The starting design was an 88-residue minibinder of three helices, lying against an HTH cro/C1-type domain-containing protein from Vibrionales. Its second helix made most of the interface, with the other two contributing on either side. All structures and binding effects here were computed, not measured, and may be mistaken.

Target sequence: MLMSQEPIVIALIERRKLGNWSQEKLAASAGMSLKTYQRIERGEADIKMSQYRSITRTLKVTDLDVVLDVVGASEAAAEDVAAASRLLTSEERMLLIKLILSVKKQK

Starting binder sequence: SEEVVFEIIRKSRKLLRMIFRRFRKEKGIDKRAARATLSLVGNILVIVVLLSAFQQGMDNWKPIYEFLSFVDDLLEDFDKVVEEDDNQ

Backbone model:
């Protein structure tokens, strides 16, 4: 399915390939059957948070690594954020900052 | 809780629509710079939503992917604004 692969799963696939992990070896190390893992990669099954955690732990990647892969934002630096804000109003900047800070307060 | 994530998504969509409408209407604005700014804000909000979902342990990814699609669609719609400006 061209539109069925989840952006999170795409990021995990790339990290698996970069680490030279076969699907079989990764599935075993993450504690799931090869069939289950393959269904996730093919978009035939939704990835569960427990499965996601097992995979990222095995690959030794962080949530931030995955998120940055999804957005392709390896170029997004703090200075770029400040520069981009020149076109935003004070209200828009305040709302954006509030949303950013709401994540820091979550445990 | 999933309610925290849903609230962040709702606020993020509202903020993006607000900025989109203002950039579209504002005369004299560099539409290409506006598009780049909208893209950056969209990417920041995708990061915020994803980190929130991870922190809350959300298993239902559908609202998350719908938000990602919303950001992509918003930027595609703004590309039309840029094209209209180039044709003037």
């Amino acid at each position: 399915m061209l539109m069925s692969q989840e952006p999170i799963v795409i990021a995990l696939i790339e990290r698996r390939k970069l680490g030279n992990w076969s699907q079989e070896k990764l599935a075993a190390s993450a504690g799931m059957s090869l069939k289950t893992y393959q269904r996730i990669e093919r978009g035939e099954a939704d990835i569960k948070m427990s499965q996601y955690r097992s995979i990222t732990r095995t690959l030794k990647v962080t949530d931030l690594d995955v998120v940055l892969d999804v957005v392709g934002a390896s170029e997004a630096a703090a200075e770029d954020v400040a520069a981009a804000s020149r076109l935003l109003t004070s209200e828009e900047r305040m709302l954006l900052i509030k949303l950013i800070l709401s994540v820091k307060k979550q445990k | 809780s999933e309610e925290v994530v849903f609230e962040i998504i709702r606020k993020s969509r509202k903020l993006l629509r607000m900025i989109f409408r203002r950039f579209r209407k504002e005369k004299g604005i560099d539409k290409r710079a506006a598009r780049a700014t909208l893209s950056l804000v969209g990417n920041i909000l995708v990061i915020v939503v994803l980190l929130s979902a991870f922190q809350q342990g959300m298993d239902n990814w559908k609202p998350i992917y719908e938000f990602l699609s919303f950001v992509d669609d918003l930027l595609e719609d703004f590309d039309k604004v840029v094209e209209e400006d180039d044709n003037q």

The binder's second helix ran along a largely hydrophobic surface that included target Val67, Val71, Leu96, Leu99, Ile100 and Val103. Its first helix covered the target from Leu87 to Leu99, and its third reached the N-terminal segment around target Glu6. Each mutant was made from the best design so far, the incumbent, and judged against it.

The first mutant was p.Tyr65Phe, in the third helix, where the tyrosine hydrogen-bonded to target Glu6 and rested against Glu6 and Pro7. From what the model said, the replacement likely had no effect on binding, and it was set aside. The phenylalanine lay against target Glu6 and Ile8, so the hydroxyl and its hydrogen bond appeared dispensable with the ring still in place.

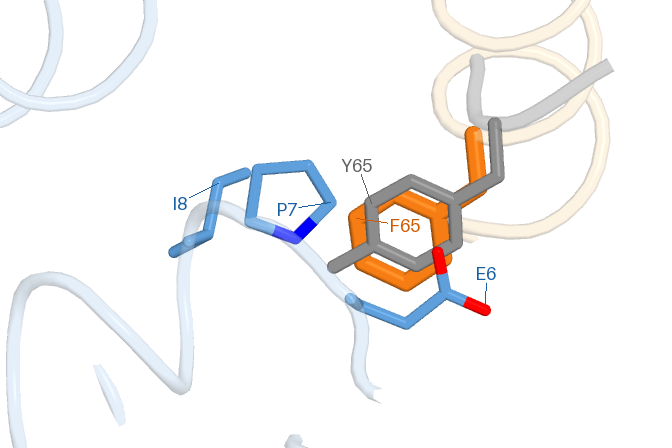
The p.Tyr65Phe site, with the old side chain in gray, the new one in orange, and target Glu6, Pro7 and Ile8 in blue. Dashes in these pictures mark polar contacts in a single prediction; the text goes by what most predictions agree on, which may be fewer bonds.

In the second helix, p.Leu40Asn changed a leucine that leaned on target Ala84. This variant was predicted to bind no differently from the incumbent. The asparagine kept that contact and added a hydrogen bond to target Glu79, which may only have repaid the cost of taking an amide out of water.

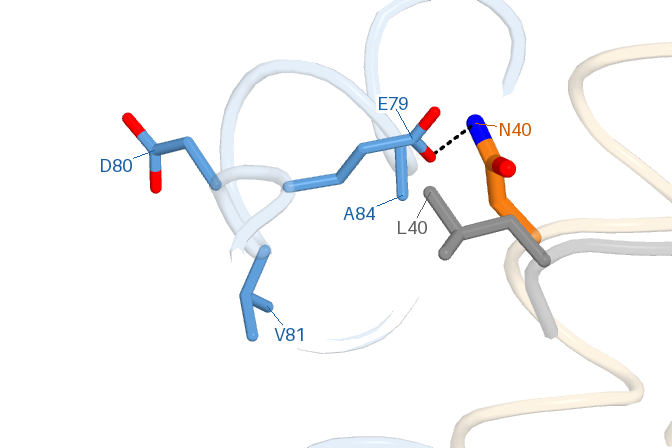
The p.Leu40Asn replacement beside target Glu79, Asp80, Val81 and Ala84.

With p.Trp61Leu, the third helix gave up an indole that touched target Ile8, Ile47 and Met49 and hydrogen-bonded to the backbone of that Ile47. The computed affinity probably stayed level with the incumbent's. Yet the leucine only grazed target Ile8, and the contacts did not explain why so much could go at no evident cost.

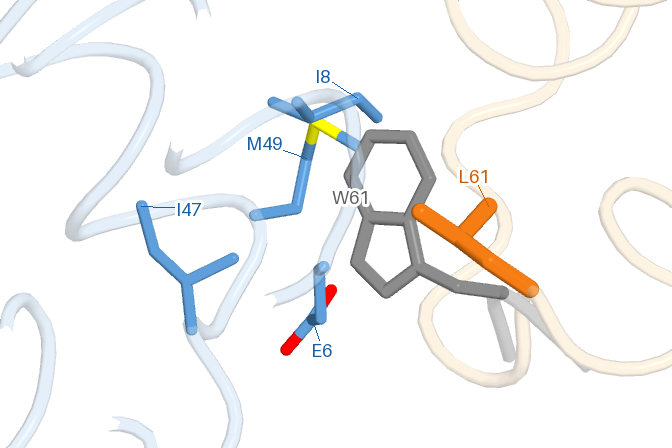
The p.Trp61Leu replacement with target Glu6, Ile8, Ile47 and Met49.

The mutant p.Ile47Val shortened the binder's own Ile47, which lay on target Val67 and Val71 from the second helix. The change seemed to do nothing to predicted binding. Valine held on to target Val67 alone, suggesting that the reach to Val71 was worth little.

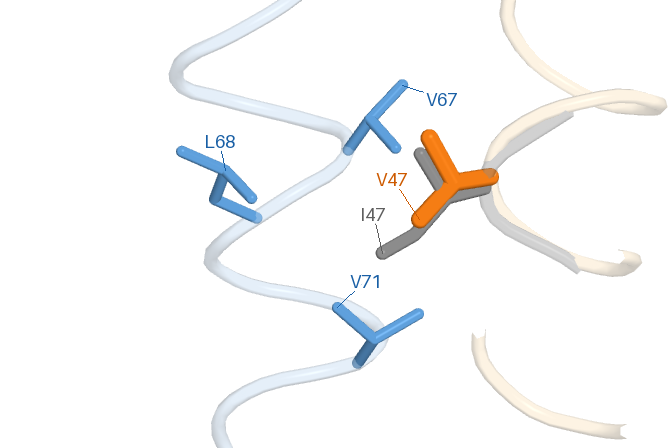
The p.Ile47Val replacement facing target Val67, Leu68 and Val71.

In the first helix, p.Ile19Glu replaced an isoleucine in contact with target Leu88 and Glu92. Modelled binding held. The glutamate lost target Leu88 and sat close to the like charge of Glu92, while a few contacts shifted elsewhere. Solvent may have screened the repulsion at this site.

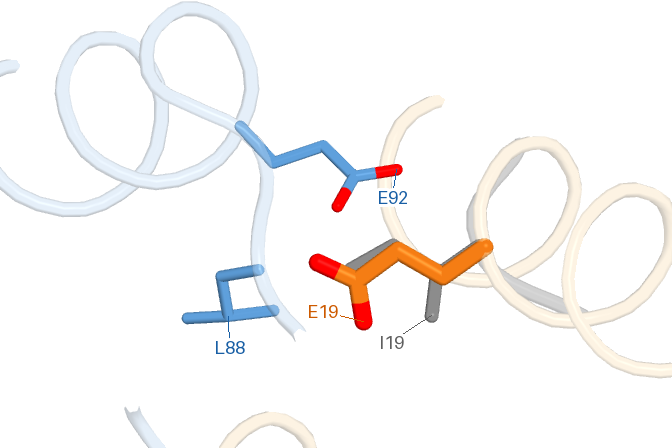
The p.Ile19Glu replacement next to target Leu88 and Glu92.

One turn along, p.Phe23Lys removed a ring that rested on target Leu87. By the model's account, this likely left binding unchanged. The lysine scarcely reached that leucine, so the aromatic contact was probably peripheral.

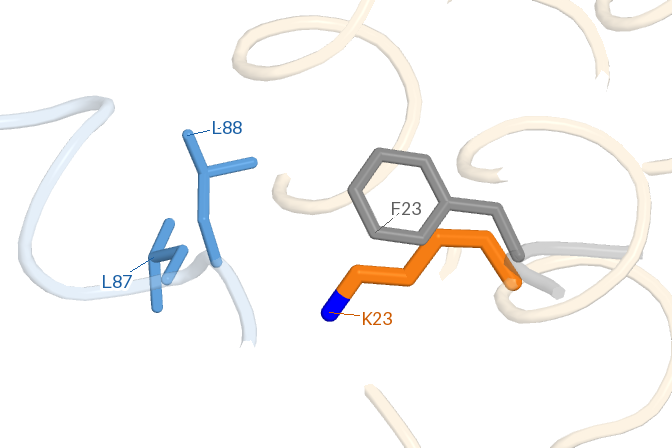
The p.Phe23Lys replacement near target Leu87 and Leu88.

Back in the second helix, p.Val41Ser altered a valine set against target Leu88 and Leu96. The variant was indistinguishable from the incumbent in predicted binding, and the starting design still stood. Serine merely brushed both leucines, perhaps tolerably because other binder side chains also covered them.

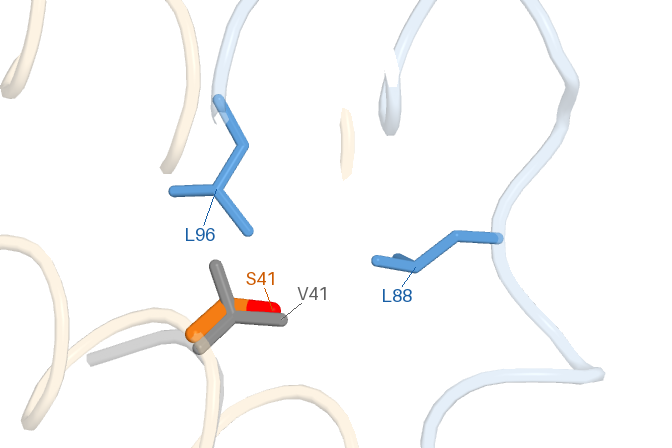
The p.Val41Ser replacement with target Leu88 and Leu96.

Near the end of that helix, p.Phe54Ile replaced a ring surrounded by target Ile8, Met49, Tyr52, Asp63 and Val67, on a residue whose backbone hydrogen-bonded to target Arg53. The modelled affinity probably rose above the incumbent's, and this mutant took its place. Isoleucine kept the backbone bond and target Ile8, Tyr52 and Asp63, but let go of Met49 and Val67. Binder Trp61 also parted from target Ile47, and binder Gln55 from target Gln106. Added contact thus could not explain the gain; a smaller aliphatic group may simply have fitted with less strain.

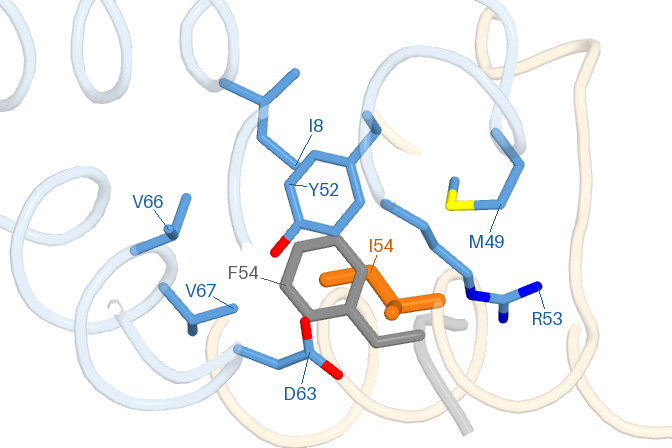
The p.Phe54Ile replacement among target Ile8, Met49, Tyr52, Arg53, Asp63 and Val67.

On that background, p.Ile8Val trimmed the binder's Ile8, a first-helix residue only just within reach of target Leu99 and Ser102. In the prediction, the change seemed to make no difference. Valine skimmed the same residues and target Gln106, as might be expected of a position at the margin of the interface.

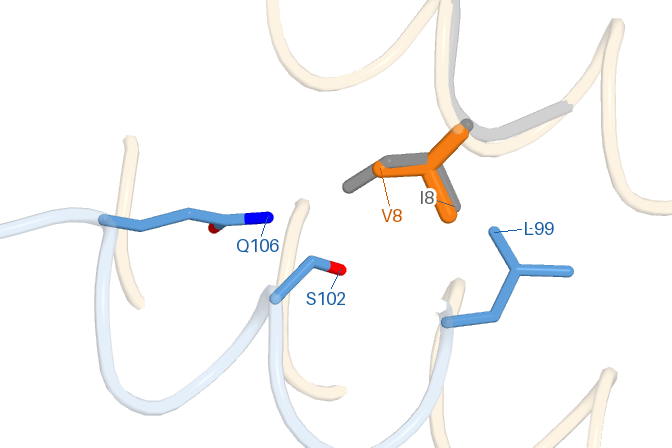
The p.Ile8Val replacement near target Leu99, Ser102 and Gln106.

Early in the second helix, p.Thr37Ala changed a threonine that bore on target Ala84, Leu87 and Leu88. Predicted binding improved, and the replacement was carried forward with p.Phe54Ile. The alanine settled on target Ala83 and Ala84, and neighbouring binder Ala36 came into contact with target Asp80. A methyl group plausibly let the helix sit closer to this alanine patch, and alanine also suits a helix better than β-branched threonine does.

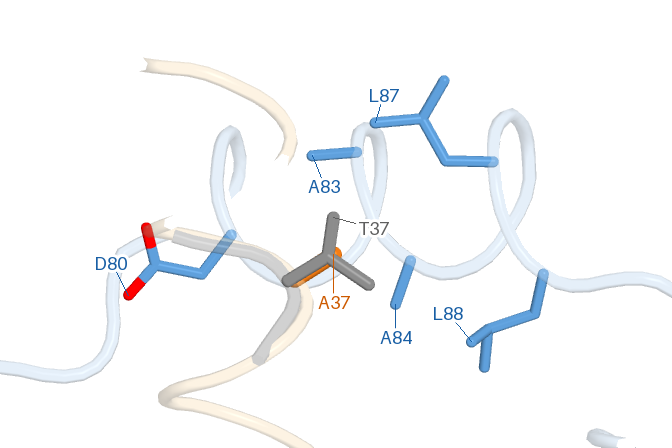
The p.Thr37Ala replacement opposite target Asp80, Ala83, Ala84, Leu87 and Leu88.

Midway along the same helix, p.Val46Lys replaced a valine touching target Val71. From what the model said, it likely enhanced binding, and it joined the incumbent. The lysine still lay on target Val71, while binder Ile47 lost its contact there. No salt bridge appeared, and the contacts gave no clear reason for the gain. Possibly the lysine's methylenes supplied the packing while its charged tip and higher helix propensity suited a partly exposed site.

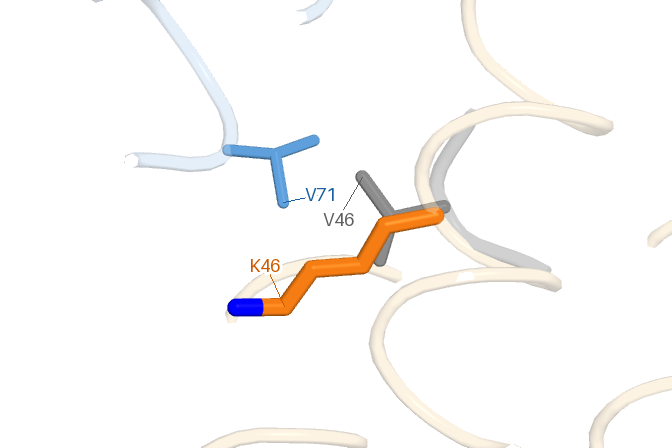
The p.Val46Lys replacement alongside target Val71.

The mutant p.Ala36Leu enlarged the second-helix alanine that now met target Asp80. This variant was predicted to be a weaker binder than the incumbent and was dropped. The leucine found no lasting partner, binder Ala37 lost target Ala83, and binder Leu40 lost target Asp80. A branched hydrophobic group beside an acid may have disturbed the close approach of the helices.

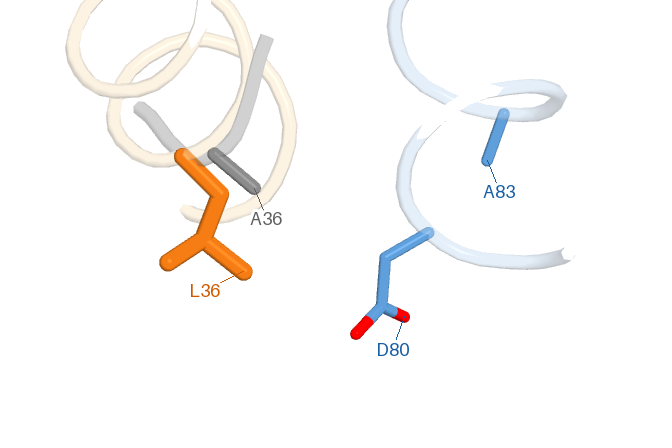
The p.Ala36Leu replacement near target Asp80 and Ala83.

Further down the helix, p.Leu50Phe replaced a leucine seated on target Val67 and Val70. The computed affinity probably sank below the incumbent's, so leucine stayed. The ring kept both valines and reached target Ile8, while binder Asn43 came off target Val71. That loss had also accompanied p.Ile8Val without penalty, so an awkward fit of the larger ring seemed the likelier cause.

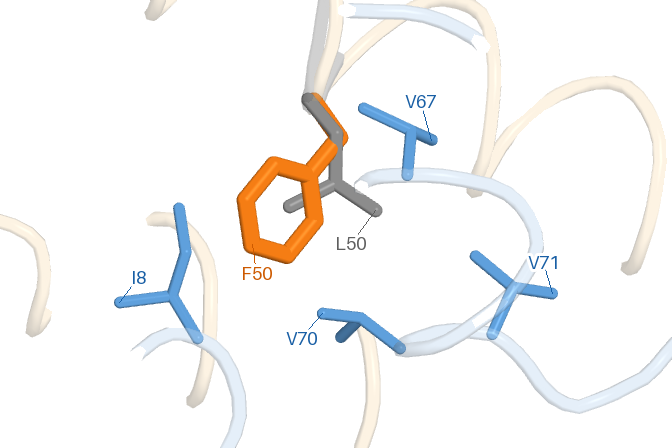
The p.Leu50Phe replacement with target Ile8, Val67, Val70 and Val71.

With p.Leu45Met, a flexible thioether stood in for the second-helix leucine against target Leu96 and Leu99. The change seemed neither to help nor to hurt modelled binding. Methionine met the same leucines, suggesting that hydrophobic bulk mattered more here than exact shape.

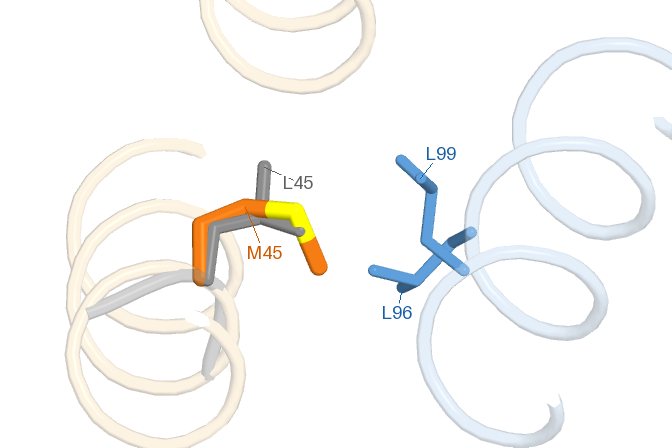
The p.Leu45Met replacement against target Leu96 and Leu99.

In the first helix, p.Arg22Lys changed an arginine that formed a salt bridge with target Glu92, hydrogen-bonded to the backbone of target Leu87 and touched target Thr89. Binding was predicted to hold. Lysine preserved both polar interactions and lay along target Glu92 instead of Thr89, so either long cation apparently served.

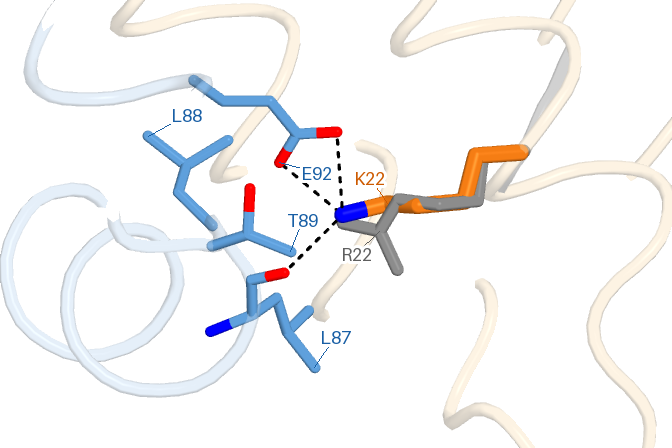
The p.Arg22Lys replacement with target Leu87, Leu88, Thr89 and Glu92.

The mutant p.Ala36Lys returned to the binder alanine resting on target Asp80. According to the model, it likely had no effect on binding. The lysine made no persistent contact with the target, even with that acid nearby. Unlike leucine, it spared the contacts of binder Ala37 and Leu40, which suggested that the earlier penalty came from disturbing those neighbours rather than from losing the alanine's own contact.

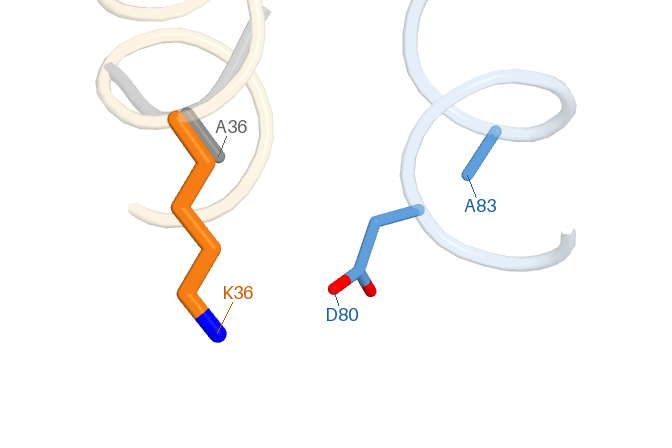
The p.Ala36Lys replacement near target Asp80 and Ala83.

With p.Ile8Thr, a polar group replaced the binder isoleucine that, in this incumbent, lightly brushed target Leu99, Ser102 and Gln106. The variant was no different from the incumbent in computed binding. Threonine kept only a glancing contact with target Leu99, and, as with valine, the position appeared to contribute little.

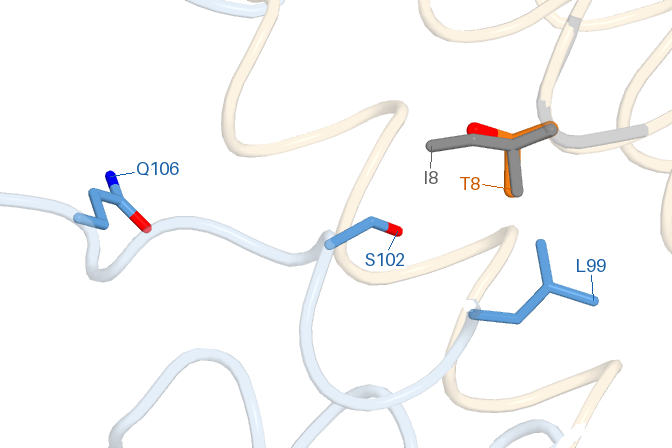
The p.Ile8Thr replacement beside target Leu99, Ser102 and Gln106.

In the second helix, p.Leu51Arg replaced a leucine lying among target Asp63, Leu64, Val67 and Val103. The predicted affinity fell far below the incumbent's. Of those partners, arginine retained only Val67, and it formed no salt bridge with target Asp63. Most likely this mainly hydrophobic pocket could not house a long, charged side chain, and the leucine's packing was lost with little in return.

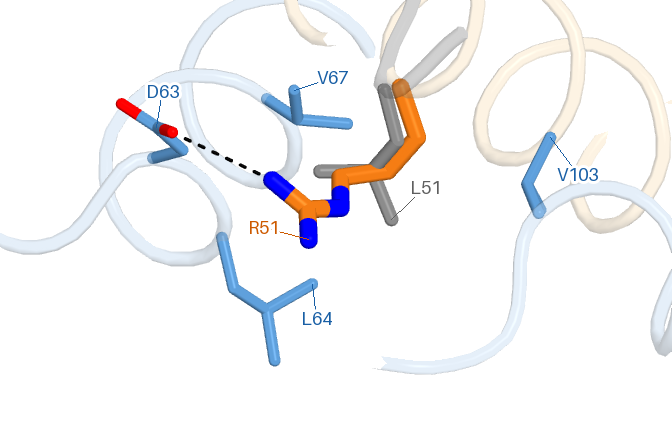
The p.Leu51Arg replacement among target Asp63, Leu64, Val67 and Val103.

Two turns earlier, p.Asn43Asp put an acid in place of the amide that touched target Val71. The change seemed to do nothing to expected binding, and the incumbent was retained. Aspartate kept the contact, which probably depended more on size than on charge.

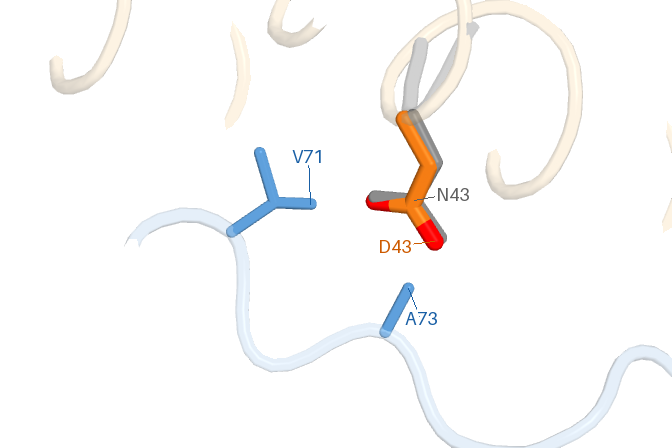
The p.Asn43Asp replacement next to target Val71 and Ala73.

The best design overall therefore carried p.Phe54Ile, p.Thr37Ala and p.Val46Lys, all in the second helix. It was predicted to bind far better than the starting design, and its interface was modelled with confidence.

Final binder sequence: SEEVVFEIIRKSRKLLRMIFRRFRKEKGIDKRAARAALSLVGNILKIVVLLSAIQQGMDNWKPIYEFLSFVDDLLEDFDKVVEEDDNQ

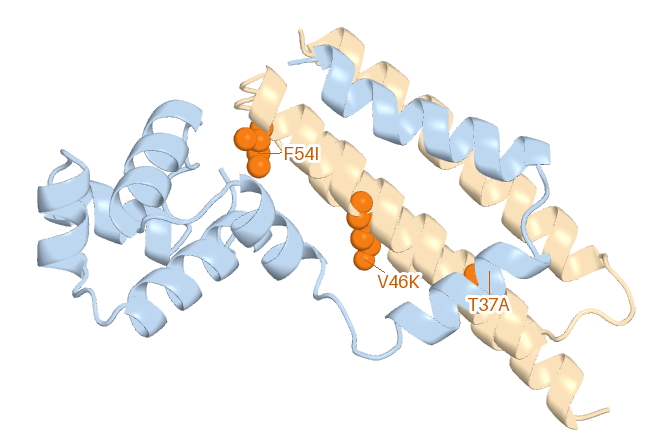
The whole final complex, with the target in pale blue, the binder in pale orange, and the side chains that differ from the start as orange spheres.

Taken together, the predictions favored a helix presenting closely fitted aliphatic side chains to the target's hydrophobic face. The clearest case was binder Leu51, against target Leu64, Val67 and Val103. Nearby, the predictions preferred leucine to phenylalanine at binder position 50 and isoleucine to phenylalanine at 54. They also preferred alanine to threonine at 37, opposite target Ala83 and Ala84, and lysine to valine at 46, beside target Val71. Binder Leu15, Ile44 and Val48 added to the hydrophobic interface but were never varied, while position 45 accepted methionine and 47 accepted valine. Either arginine or lysine at binder position 22 paired with target Glu92.

Binder positions 8, 19, 23, 40, 41, 43, 61 and 65 tolerated the replacements tried, one at a time, without predicted gain. What the predictions argued against was arginine in the pocket around position 51 above all, followed by an aromatic ring at 50 or 54 and leucine at 36. On this surface they appeared to reward the fit of a side chain more than its size or the number of residues it touched.